Scientist: The target is the ribonuclease VapC from Actinomycetota, and the site mixes charged side chains, aromatic rings and exposed backbone across helices and loops. How does an antibody Fv cover that surface while satisfying the polar groups it takes out of water?

The target sequence is: MTTAAQTRPVLVDTNVASYMLVRSGEQRALWSEHLLGRVLVIAVQTRVELLALPLTNNWGERKANRLVETLEGLPVVPVDVEVQQRYVALSAWGRRTGHAIGQPAQVADRWIAATALAHDLELATQDGHFDGIPDLKRLPAV

The starting Fv is: VH: EVKLEESGGGLVQPGGSMKLSCAASGFSFSSFLMDWVRQSPEKGLEWVAEIKFKSLNYATNYAESVKGRFTISRDDSRSVVYLQMNNLKPEDTGIYYCTGLRFRYWGQGTTLTVSS VL: DIVLTQSPASLAVSLGQRATISCRASESLEYDGENELNWFQQKAGQPPKFLIYAASQLFSGVPARFSGSGSGTDFSLIIHPVEEDDTAVYFCQQGLSTPLTFGGGTKLEIK

Computed backbone of the complex, before any changes:
């Protein structure tokens, strides 16, 4: 019996993280309420995608710096050996079964799913590409 | 449990057309590509067509023997895959199977007979 | 197109003995350290049933008396011990490239 395991982190994908950290409006409010009281973590892939936003969208310095500061406070799950093994297994499984997660274009989502699987984390996402992956724990979408 | 149920087979004259349907349940249909496979005494098991999913714009591939004559399509909201078969030839005769998860699951098949 | 040649075309095996079915591919089926060769069982009046993937991996629910081996271009399906329920046609299939292709089948009969 573990007392520290009562608060399990939720892995948020890039879209959900973007709604909560960058964008505004109805989606931000819905996801903020849905995840209330949970500890949030992101995959390395998600961190990199979010850090690229100021550069790809030509943000002003103040907005870019605020995002970087926010991300410094958000825990990142590293790409350890188990994450790498899960990624390889997902790639093979997806190709063999014809699942979308196995497609070359789905590298980003495959890293995110592998991170969730390797650490037994619930994944918060609205993306259907994660549906039907064995053992992947999903939070209900909003 | 995965279930696949084909329908729409029957007898048709050469040059005719037929549309097959496959109702799918028990898996995340929209996340997987779907295949049609046919079987005849003369050619055995023959892969016919595949259709991918929304993120690849439902891209399709066909066996050379059916290209230009057959069209695979899908309706993700109804979990159905279709095979429209035009300009049918006697060599298209066989049992047509709908398959999921790249041949891991098969329907019972529906029989197409192309004969005058 | 990748051609799969199965041998023998048919065999009869006594109950409890070993059946060995061969499949030879016209080119290597190796991709990224994995062989893209599957095996299927088809009983009379039924659709094919998935048995083995990646040359040697058993699909869920398949009895351990089924096994697969081989690499590159030469593969085998082994059934040991053979039971009466194993009367069927067995097919190999390559998953490496489209058009995806099947072997011609091997009929197994139990004496």
């Amino acid at each position: 019996m573990t007392t520290a395991a009562q608060t399990r982190p939720v892995l948020v994908d890039t879209n959900v993280a973007s709604y909560m950290l960058v964008r505004s409006g109805e989606q931000r409010a819905l996801w903020s309420e849905h995840l209330l009281g949970r500890v949030l973590v992101i995959a390395v892939q998600t961190r990199v995608e979010l850090l690229a936003l100021p550069l790809t969208n030509n943000w002003g310095e103040r907005k870019a710096n605020r995002l970087v500061e926010t991300l410094e406070g958000l825990p990142v799950v590293p790409v350890d050996v188990e994450v790498q093994q899960r990624y390889v297994a997902l790639s093979a499984w997806g190709r063999r079964t014809g699942h979308a997660i196995g497609q070359p274009a789905q590298v980003a989502d495959r890293w995110i799913a592998a991170t969730a699987l390797a650490h037994d984390l619930e994944l918060a996402t609205q993306d259907g590409h994660f549906d039907g992956i064995p053992d992947l724990k999903r939070l209900p979408a909003v | 449990e995965v279930k696949l149920e084909e329908s729409g087979g029957g007898l048709v004259q050469p040059g005719g057309s037929m549309k097959l349907s496959c109702a799918a349940s028990g898996f995340s249909f929209s996340s997987f590509l779907m295949d049609w496979v046919r079987q005849s005494p003369e050619k055995g098991l023959e892969w016919v067509a595949e259709i991918k999913f929304k993120s690849l714009n439902y891209a399709t591939n066909y066996a050379e023997s059916v290209k230009g004559r057959f069209t695979i399509s899908r309706d993700d909201s109804r979990s159905v895959v279709y095979l429209q078969m035009n300009n049918l030839k006697p060599e298209d005769t066989g049992i047509y199977y709908c398959t999921g998860l790249r041949f891991r699951y098969w329907g019972q098949g529906t029989t197409l007979t192309v004969s005058s | 197109d990748i051609v799969l040649t199965q041998s023998p075309a048919s065999l009869a095996v006594s109950l409890g003995q070993r059946a060995t079915i061969s499949c030879r591919a016209s080119e290597s089926l190796e991709y990224d350290g994995e062989n893209e060769l599957n095996w299927f069982q088809q009983k009379a009046g039924q659709p094919p049933k998935f048995l083995i993937y990646a040359a040697s991996q058993l699909f869920s629910g398949v009895p351990a008396r089924f096994s697969g081996s081989g690499s590159g271009t030469d593969f085998s399906l082994i059934i040991h011990p053979v039971e009466e329920d194993d009367t069927a046609v067995y097919f190999c299939q390559q998953g490496l490239s489209t058009p995806l292709t099947f072997g011609g089948g091997t009929k197994l009969e139990i004496k």

Colleague: All the structures and outcomes here are computed predictions, untested by experiment. Numbering is sequential along each chain. Binder residues carry VH or VL, and all others belong to the target. Each mutant is made from the best design so far, the template, and compared with it.

Scientist: Is binding lower or higher with asparagine in place of VH Ser31, methionine in place of VH Leu101 and alanine in place of VL Gly95?

Colleague: Higher, by prediction, so this becomes the template. In CDR-H1, VH Asn31 keeps serine's contact with His99 and its hydrogen bonds to the Ala100 and Gly128 backbones, while also reaching His129 and the Asp131 backbone. VH Met101 rests on Thr97 as leucine did, VL Ala95 has no lasting contact, and VH Ser28 loses its bond to Gly132. The longer reach of asparagine may explain the gain, but no change is isolated.

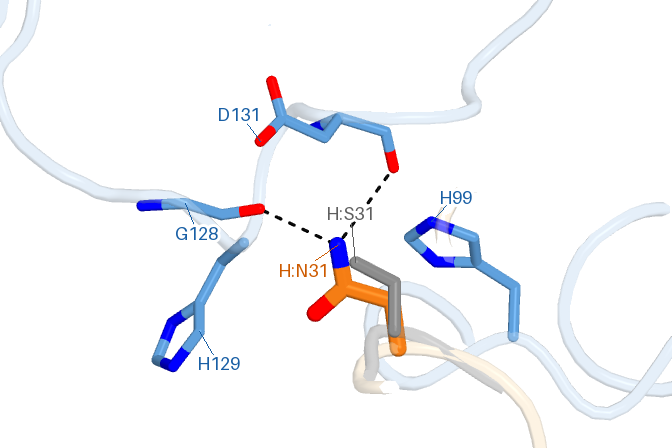
Asparagine (orange) in place of VH Ser31 (gray), with target His99, Gly128, His129 and Asp131 in blue. In every panel, a dashed line is a polar contact in that particular model; only those that persist from model to model count as bonds in the text.

Scientist: Does the mutant with tyrosine in place of VL Glu36 outperform the template?

Colleague: No, it is predicted to underperform. This CDR-L1 glutamate forms a salt bridge with Arg95, which the neutral tyrosine only grazes. VL Tyr31 also loses its contact with Arg95, suggesting that the acid helps position the arginine.

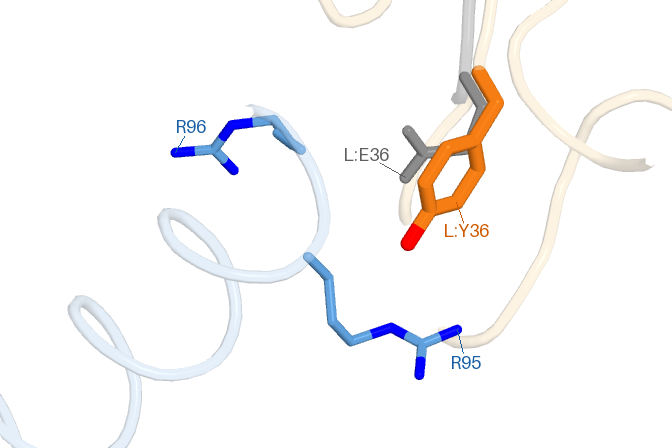
Tyrosine in place of VL Glu36, beside target Arg95 and Arg96.

Scientist: Do isoleucine in place of VH Asn31 and asparagine in place of VH Arg102 make a poorer binder?

Colleague: Yes, a far poorer one in the model, with no reliable placement on the target. Isoleucine cannot make asparagine's side-chain hydrogen bonds, and shortening VH Arg102 in CDR-H3 may disturb its packing and backbone bond with Thr97. Either change could be responsible.

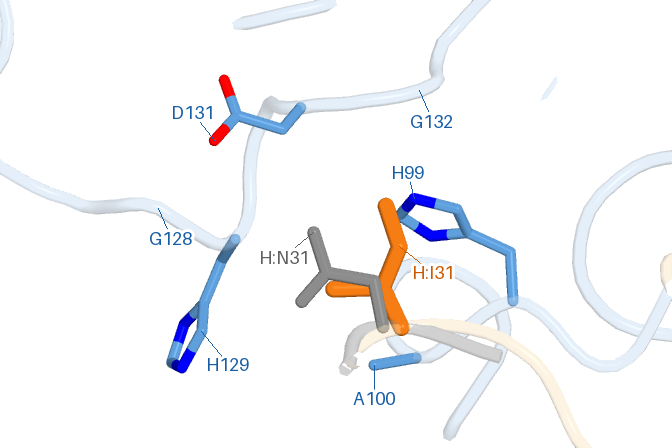
Isoleucine in place of VH Asn31, overlaid on the template's pose near target His99, Ala100, Gly128, His129 and Asp131.

Scientist: What is the net effect of tyrosine in place of VH Phe53, lysine in place of VH Arg102 and valine in place of VL Tyr31?

Colleague: A large loss in predicted binding. In CDR-H2, VH Tyr53 gains a hydrogen bond to Gln103 but leaves His99. VH Lys102 touches Arg96, Thr97 and Gly98 but lacks the backbone bond to Thr97, and the small VL Val31 scarcely reaches Arg95. The new contacts apparently cannot repay these losses.

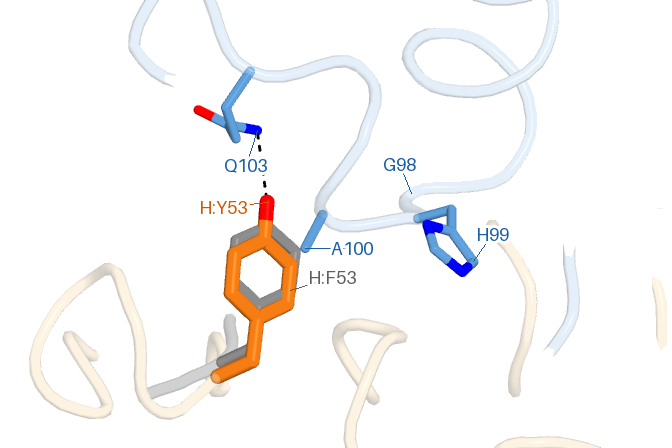
Tyrosine in place of VH Phe53, with target Gly98, His99, Ala100 and Gln103.

Scientist: Does binding fall or rise with methionine in place of VH Leu56, glutamine in place of VH Arg104 and leucine in place of VL Tyr53?

Colleague: It is expected to fall. VH Met56 still lies against Gln103, and framework position VL 53 only brushes Arg96 either way. The likeliest cause is in CDR-H3, where VH Arg104 bonds to the Arg96 backbone and covers Thr97. The shorter glutamine loses the bond and most of that contact.

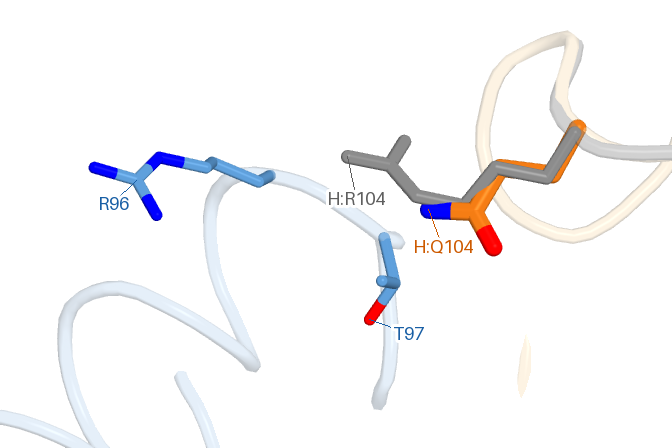
Glutamine in place of VH Arg104, beside target Arg96 and Thr97.

Scientist: Do glutamate in place of VH Ser28 and arginine in place of VL Tyr53 improve on the template?

Colleague: No, computed binding is much weaker, and the complex has no dependable arrangement. VH Ser28 sits against Asp131, and VL Tyr53 lies near Arg96. Each change would bring like charges together, so repulsion is a reasonable guess.

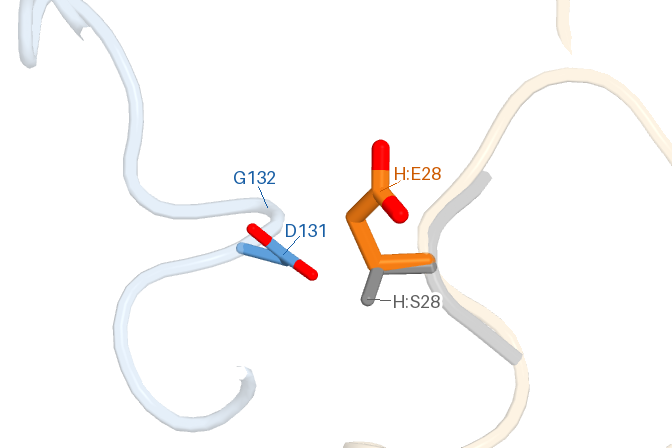
Glutamate in place of VH Ser28, with target Asp131 and Gly132.

Scientist: Is the mutant with arginine in place of VL Glu36 a poorer binder?

Colleague: Yes, it is predicted to be poorer. The salt bridge gives way to a positive charge beside Arg95. Since neutral tyrosine also does worse here, losing the attraction probably matters apart from any repulsion.

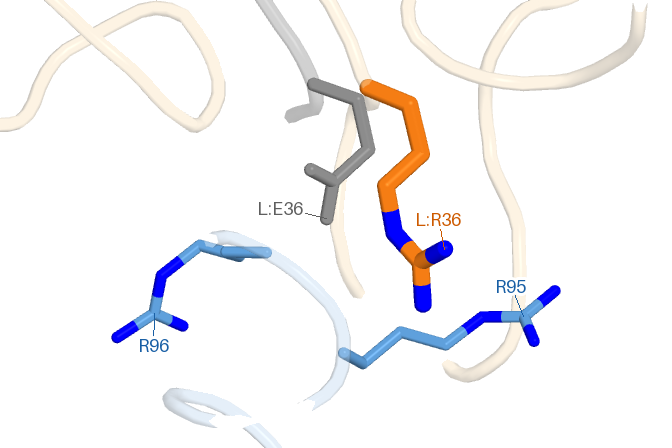
Arginine in place of VL Glu36, near target Arg95 and Arg96.

Scientist: What is the overall effect of alanine in place of VH Ser28 and valine in place of VL Leu96?

Colleague: A net gain in modelled binding, and both changes enter the template. VH Ala28 touches Asp131 as serine did, while VL position 96, in CDR-L3, has no persistent target contact before or after. The serine no longer bonds to Gly132, so its hydroxyl may be dispensable, but the contacts don't explain the gain.

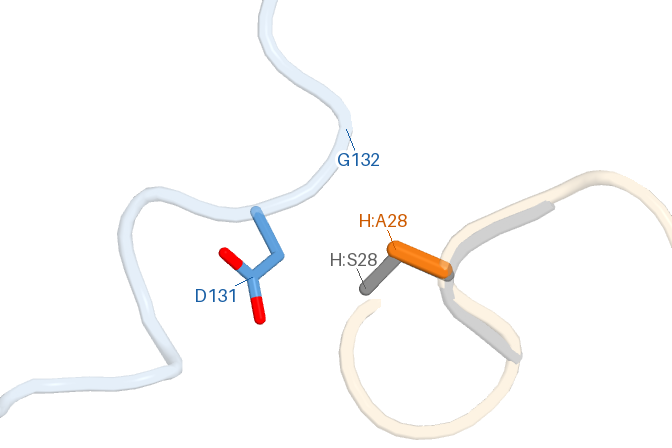
Alanine in place of VH Ser28, beside target Asp131 and Gly132.

Scientist: Is binding lower or higher with leucine in place of VH Phe32?

Colleague: Far lower, by prediction, and no trustworthy binding geometry emerges. This CDR-H1 phenylalanine nestles among Trp93, Thr97 and His99. Leucine is also hydrophobic, so the spot seems to need the breadth and flatness of a ring.

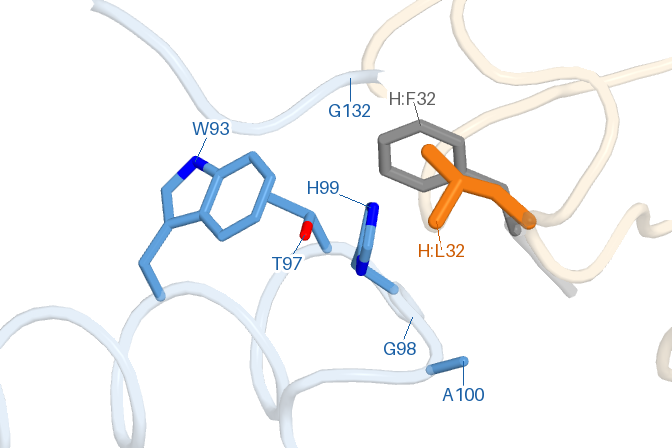
Leucine in place of VH Phe32, overlaid on the template's pose near target Trp93, Thr97 and His99.

Scientist: Does a mutant with isoleucine in place of VH Phe53 and arginine in place of VH Leu56 outperform the template?

Colleague: No, it falls far short in the model. VH Ile53 keeps Ala100 but loses His99 and Gln103, and VH Met101 comes away from Thr97. VH Arg56 adds a hydrogen bond to Gln103, which seems a poor exchange for the ring's coverage.

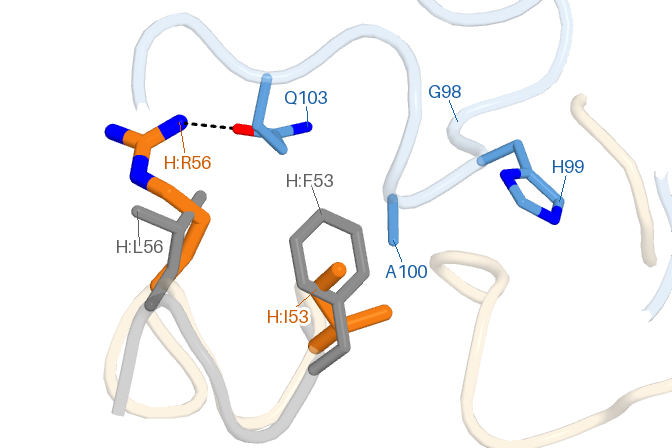
Isoleucine in place of VH Phe53 and arginine in place of VH Leu56, with target His99, Ala100 and Gln103.

Scientist: Does alanine in place of VH Leu56 make a poorer binder?

Colleague: No, it is predicted to bind better, and it becomes the template. The CDR-H2 leucine leans on Gln103, which alanine hardly reaches, so added contact cannot be the reason. Perhaps a bulky hydrophobic group is unhelpful beside that polar amide.

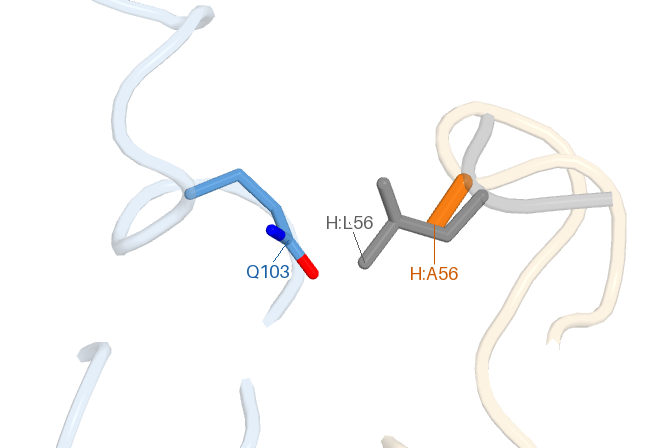
Alanine in place of VH Leu56, beside target Gln103.

Scientist: What is the net effect of aspartate in place of VH Phe32?

Colleague: A large predicted loss, with no convincing placement of the Fv. A small charged group would occupy the ring's space against Trp93, Thr97 and His99, probably leaving a gap and paying to shed water. As with leucine, the ring's absence looks decisive.

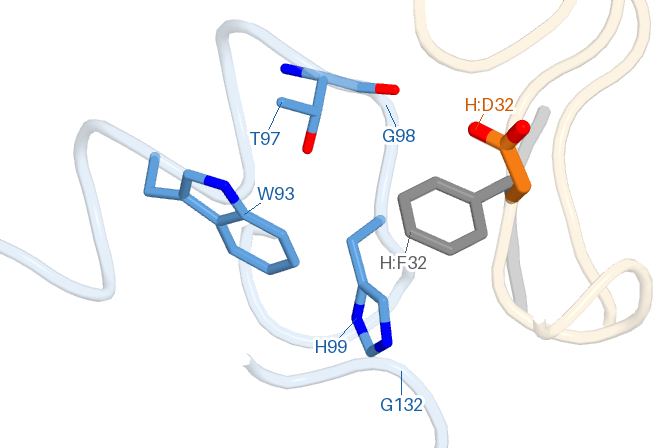
Aspartate in place of VH Phe32, overlaid on the template's pose near target Trp93, Thr97 and His99.

Scientist: Is binding weaker or stronger with isoleucine in place of VH Phe53 and arginine in place of VH Ser55?

Colleague: Much weaker, as computed. Where serine only skims the target, VH Arg55 hydrogen-bonds to Gln106 and His129 and forms a salt bridge with Asp109. Yet VH Ile53 again holds only Ala100. Polar bonds must compete with water, which may be why they fail to offset the lost packing.

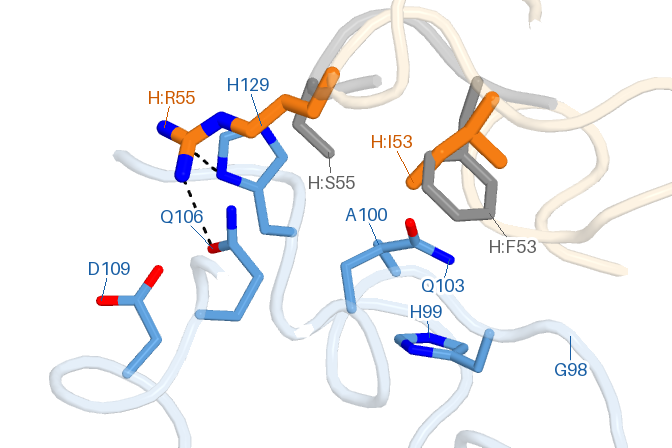
Arginine in place of VH Ser55 and isoleucine in place of VH Phe53, with target His99, Ala100, Gln103, Gln106, Asp109 and His129.

Scientist: Do serine in place of VH Asn31, arginine in place of VH Leu33 and leucine in place of VH Arg104 improve on the template?

Colleague: No, expected binding is far worse. VH Ser31 keeps the hydrogen bonds but loses His129. VH Arg33 preserves leucine's packing and backbone bond with Gly98 and adds a bond to Gln103. VH Leu104 gives up the Arg96 backbone bond and most contact with Thr97. VL Tyr53 now meets Arg96, but VL Glu36 loses the salt bridge it makes to that residue in the current template. Disruption around Arg96 is plausible, though the causes can't be separated.

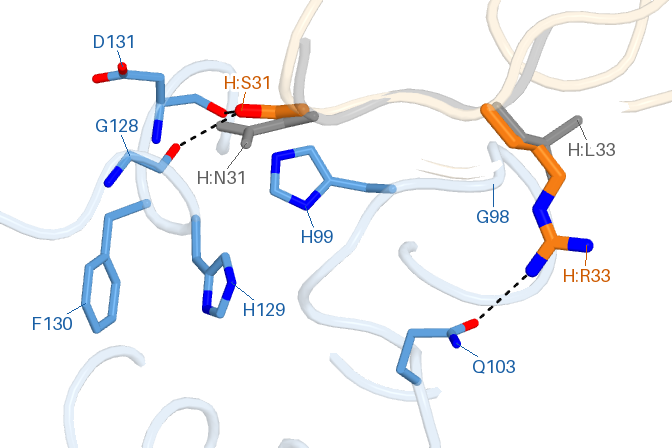
Serine in place of VH Asn31 and arginine in place of VH Leu33, with target Gly98, His99, Gln103, Gly128, His129 and Asp131.

Scientist: Is the binder poorer with tyrosine in place of VH Phe32 and threonine in place of both VH Leu33 and VH Phe53?

Colleague: Yes, far poorer by prediction. VH Tyr32 retains the ring's partners, and VH Thr33 adds a bond to the Gly98 backbone. VH Thr53 and VH Ser55 gain bonds to Gln103, and VH Arg102 reaches Arg96. However, VH position 53 loses its packing against His99 and Gln103. That may be the cost, as may burying new hydroxyls.

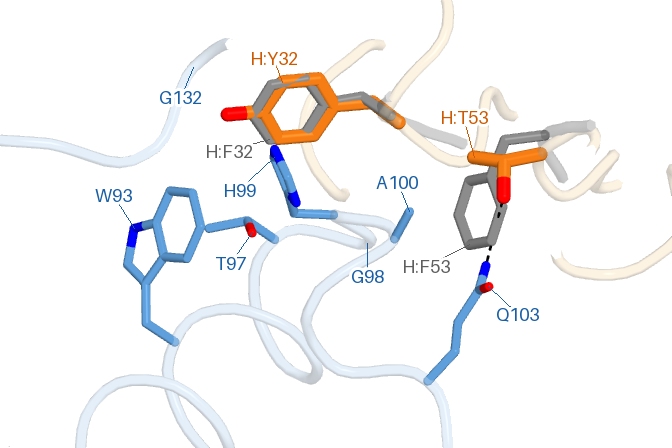
Tyrosine in place of VH Phe32 and threonine in place of VH Phe53, with target Trp93, Thr97, His99, Ala100 and Gln103.

Scientist: What is the net result of leucine in place of both VH Phe53 and VH Arg104?

Colleague: A large loss in modelled binding. VH Leu53 reaches only Ala100, and VH Leu104 keeps no stable hold on Arg96 or Thr97. Again VL Tyr53 settles against Arg96 while VL Glu36 loses its bridge to it. Leucine seems to supply neither the ring's surface nor arginine's hydrogen bonding.

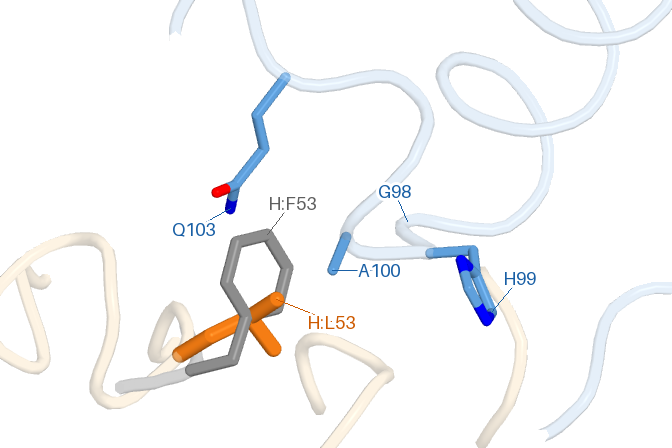
Leucine in place of VH Phe53, with target Gly98, His99, Ala100 and Gln103.

Scientist: Which design comes out best?

Colleague: The template carrying VH Ala28, VH Asn31, VH Ala56, VH Met101, VL Ala95 and VL Val96. It is predicted to bind far better than the start, with a confidently modelled interface.

Its sequence is: VH: EVKLEESGGGLVQPGGSMKLSCAASGFAFSNFLMDWVRQSPEKGLEWVAEIKFKSANYATNYAESVKGRFTISRDDSRSVVYLQMNNLKPEDTGIYYCTGMRFRYWGQGTTLTVSS VL: DIVLTQSPASLAVSLGQRATISCRASESLEYDGENELNWFQQKAGQPPKFLIYAASQLFSGVPARFSGSGSGTDFSLIIHPVEEDDTAVYFCQQAVSTPLTFGGGTKLEIK

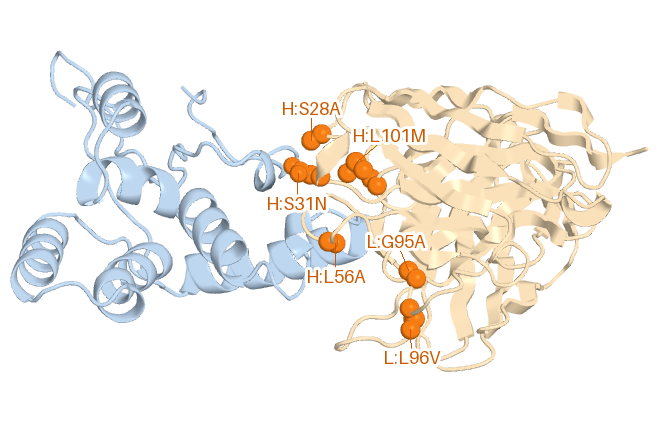
The final complex, with the target pale blue, the binder pale orange and side chains that differ from the start as orange spheres.

Scientist: So what does this target want from a binder?

Colleague: The predictions favor two aromatic rings against His99: VH Phe32, which also meets Trp93 and Thr97, and VH Phe53, which covers Ala100 and Gln103. Single changes support the first. Every mutant replacing the second loses that position's His99 contact and fares far worse, though each carries other changes.

Around the rings, they favor hydrogen bonds to the target's backbone, from asparagine at VH 31, the main chain of VH Leu33 and the long side chain of VH Arg104. They also favor an acid at VL 36 facing Arg95 and Arg96, a small side chain at VH 56 and, less certainly, a small neutral one at VH 28. They argue against shrinking the rings, placing like charges beside Arg95, Arg96 or Asp131, and trading close packing for extra polar contacts.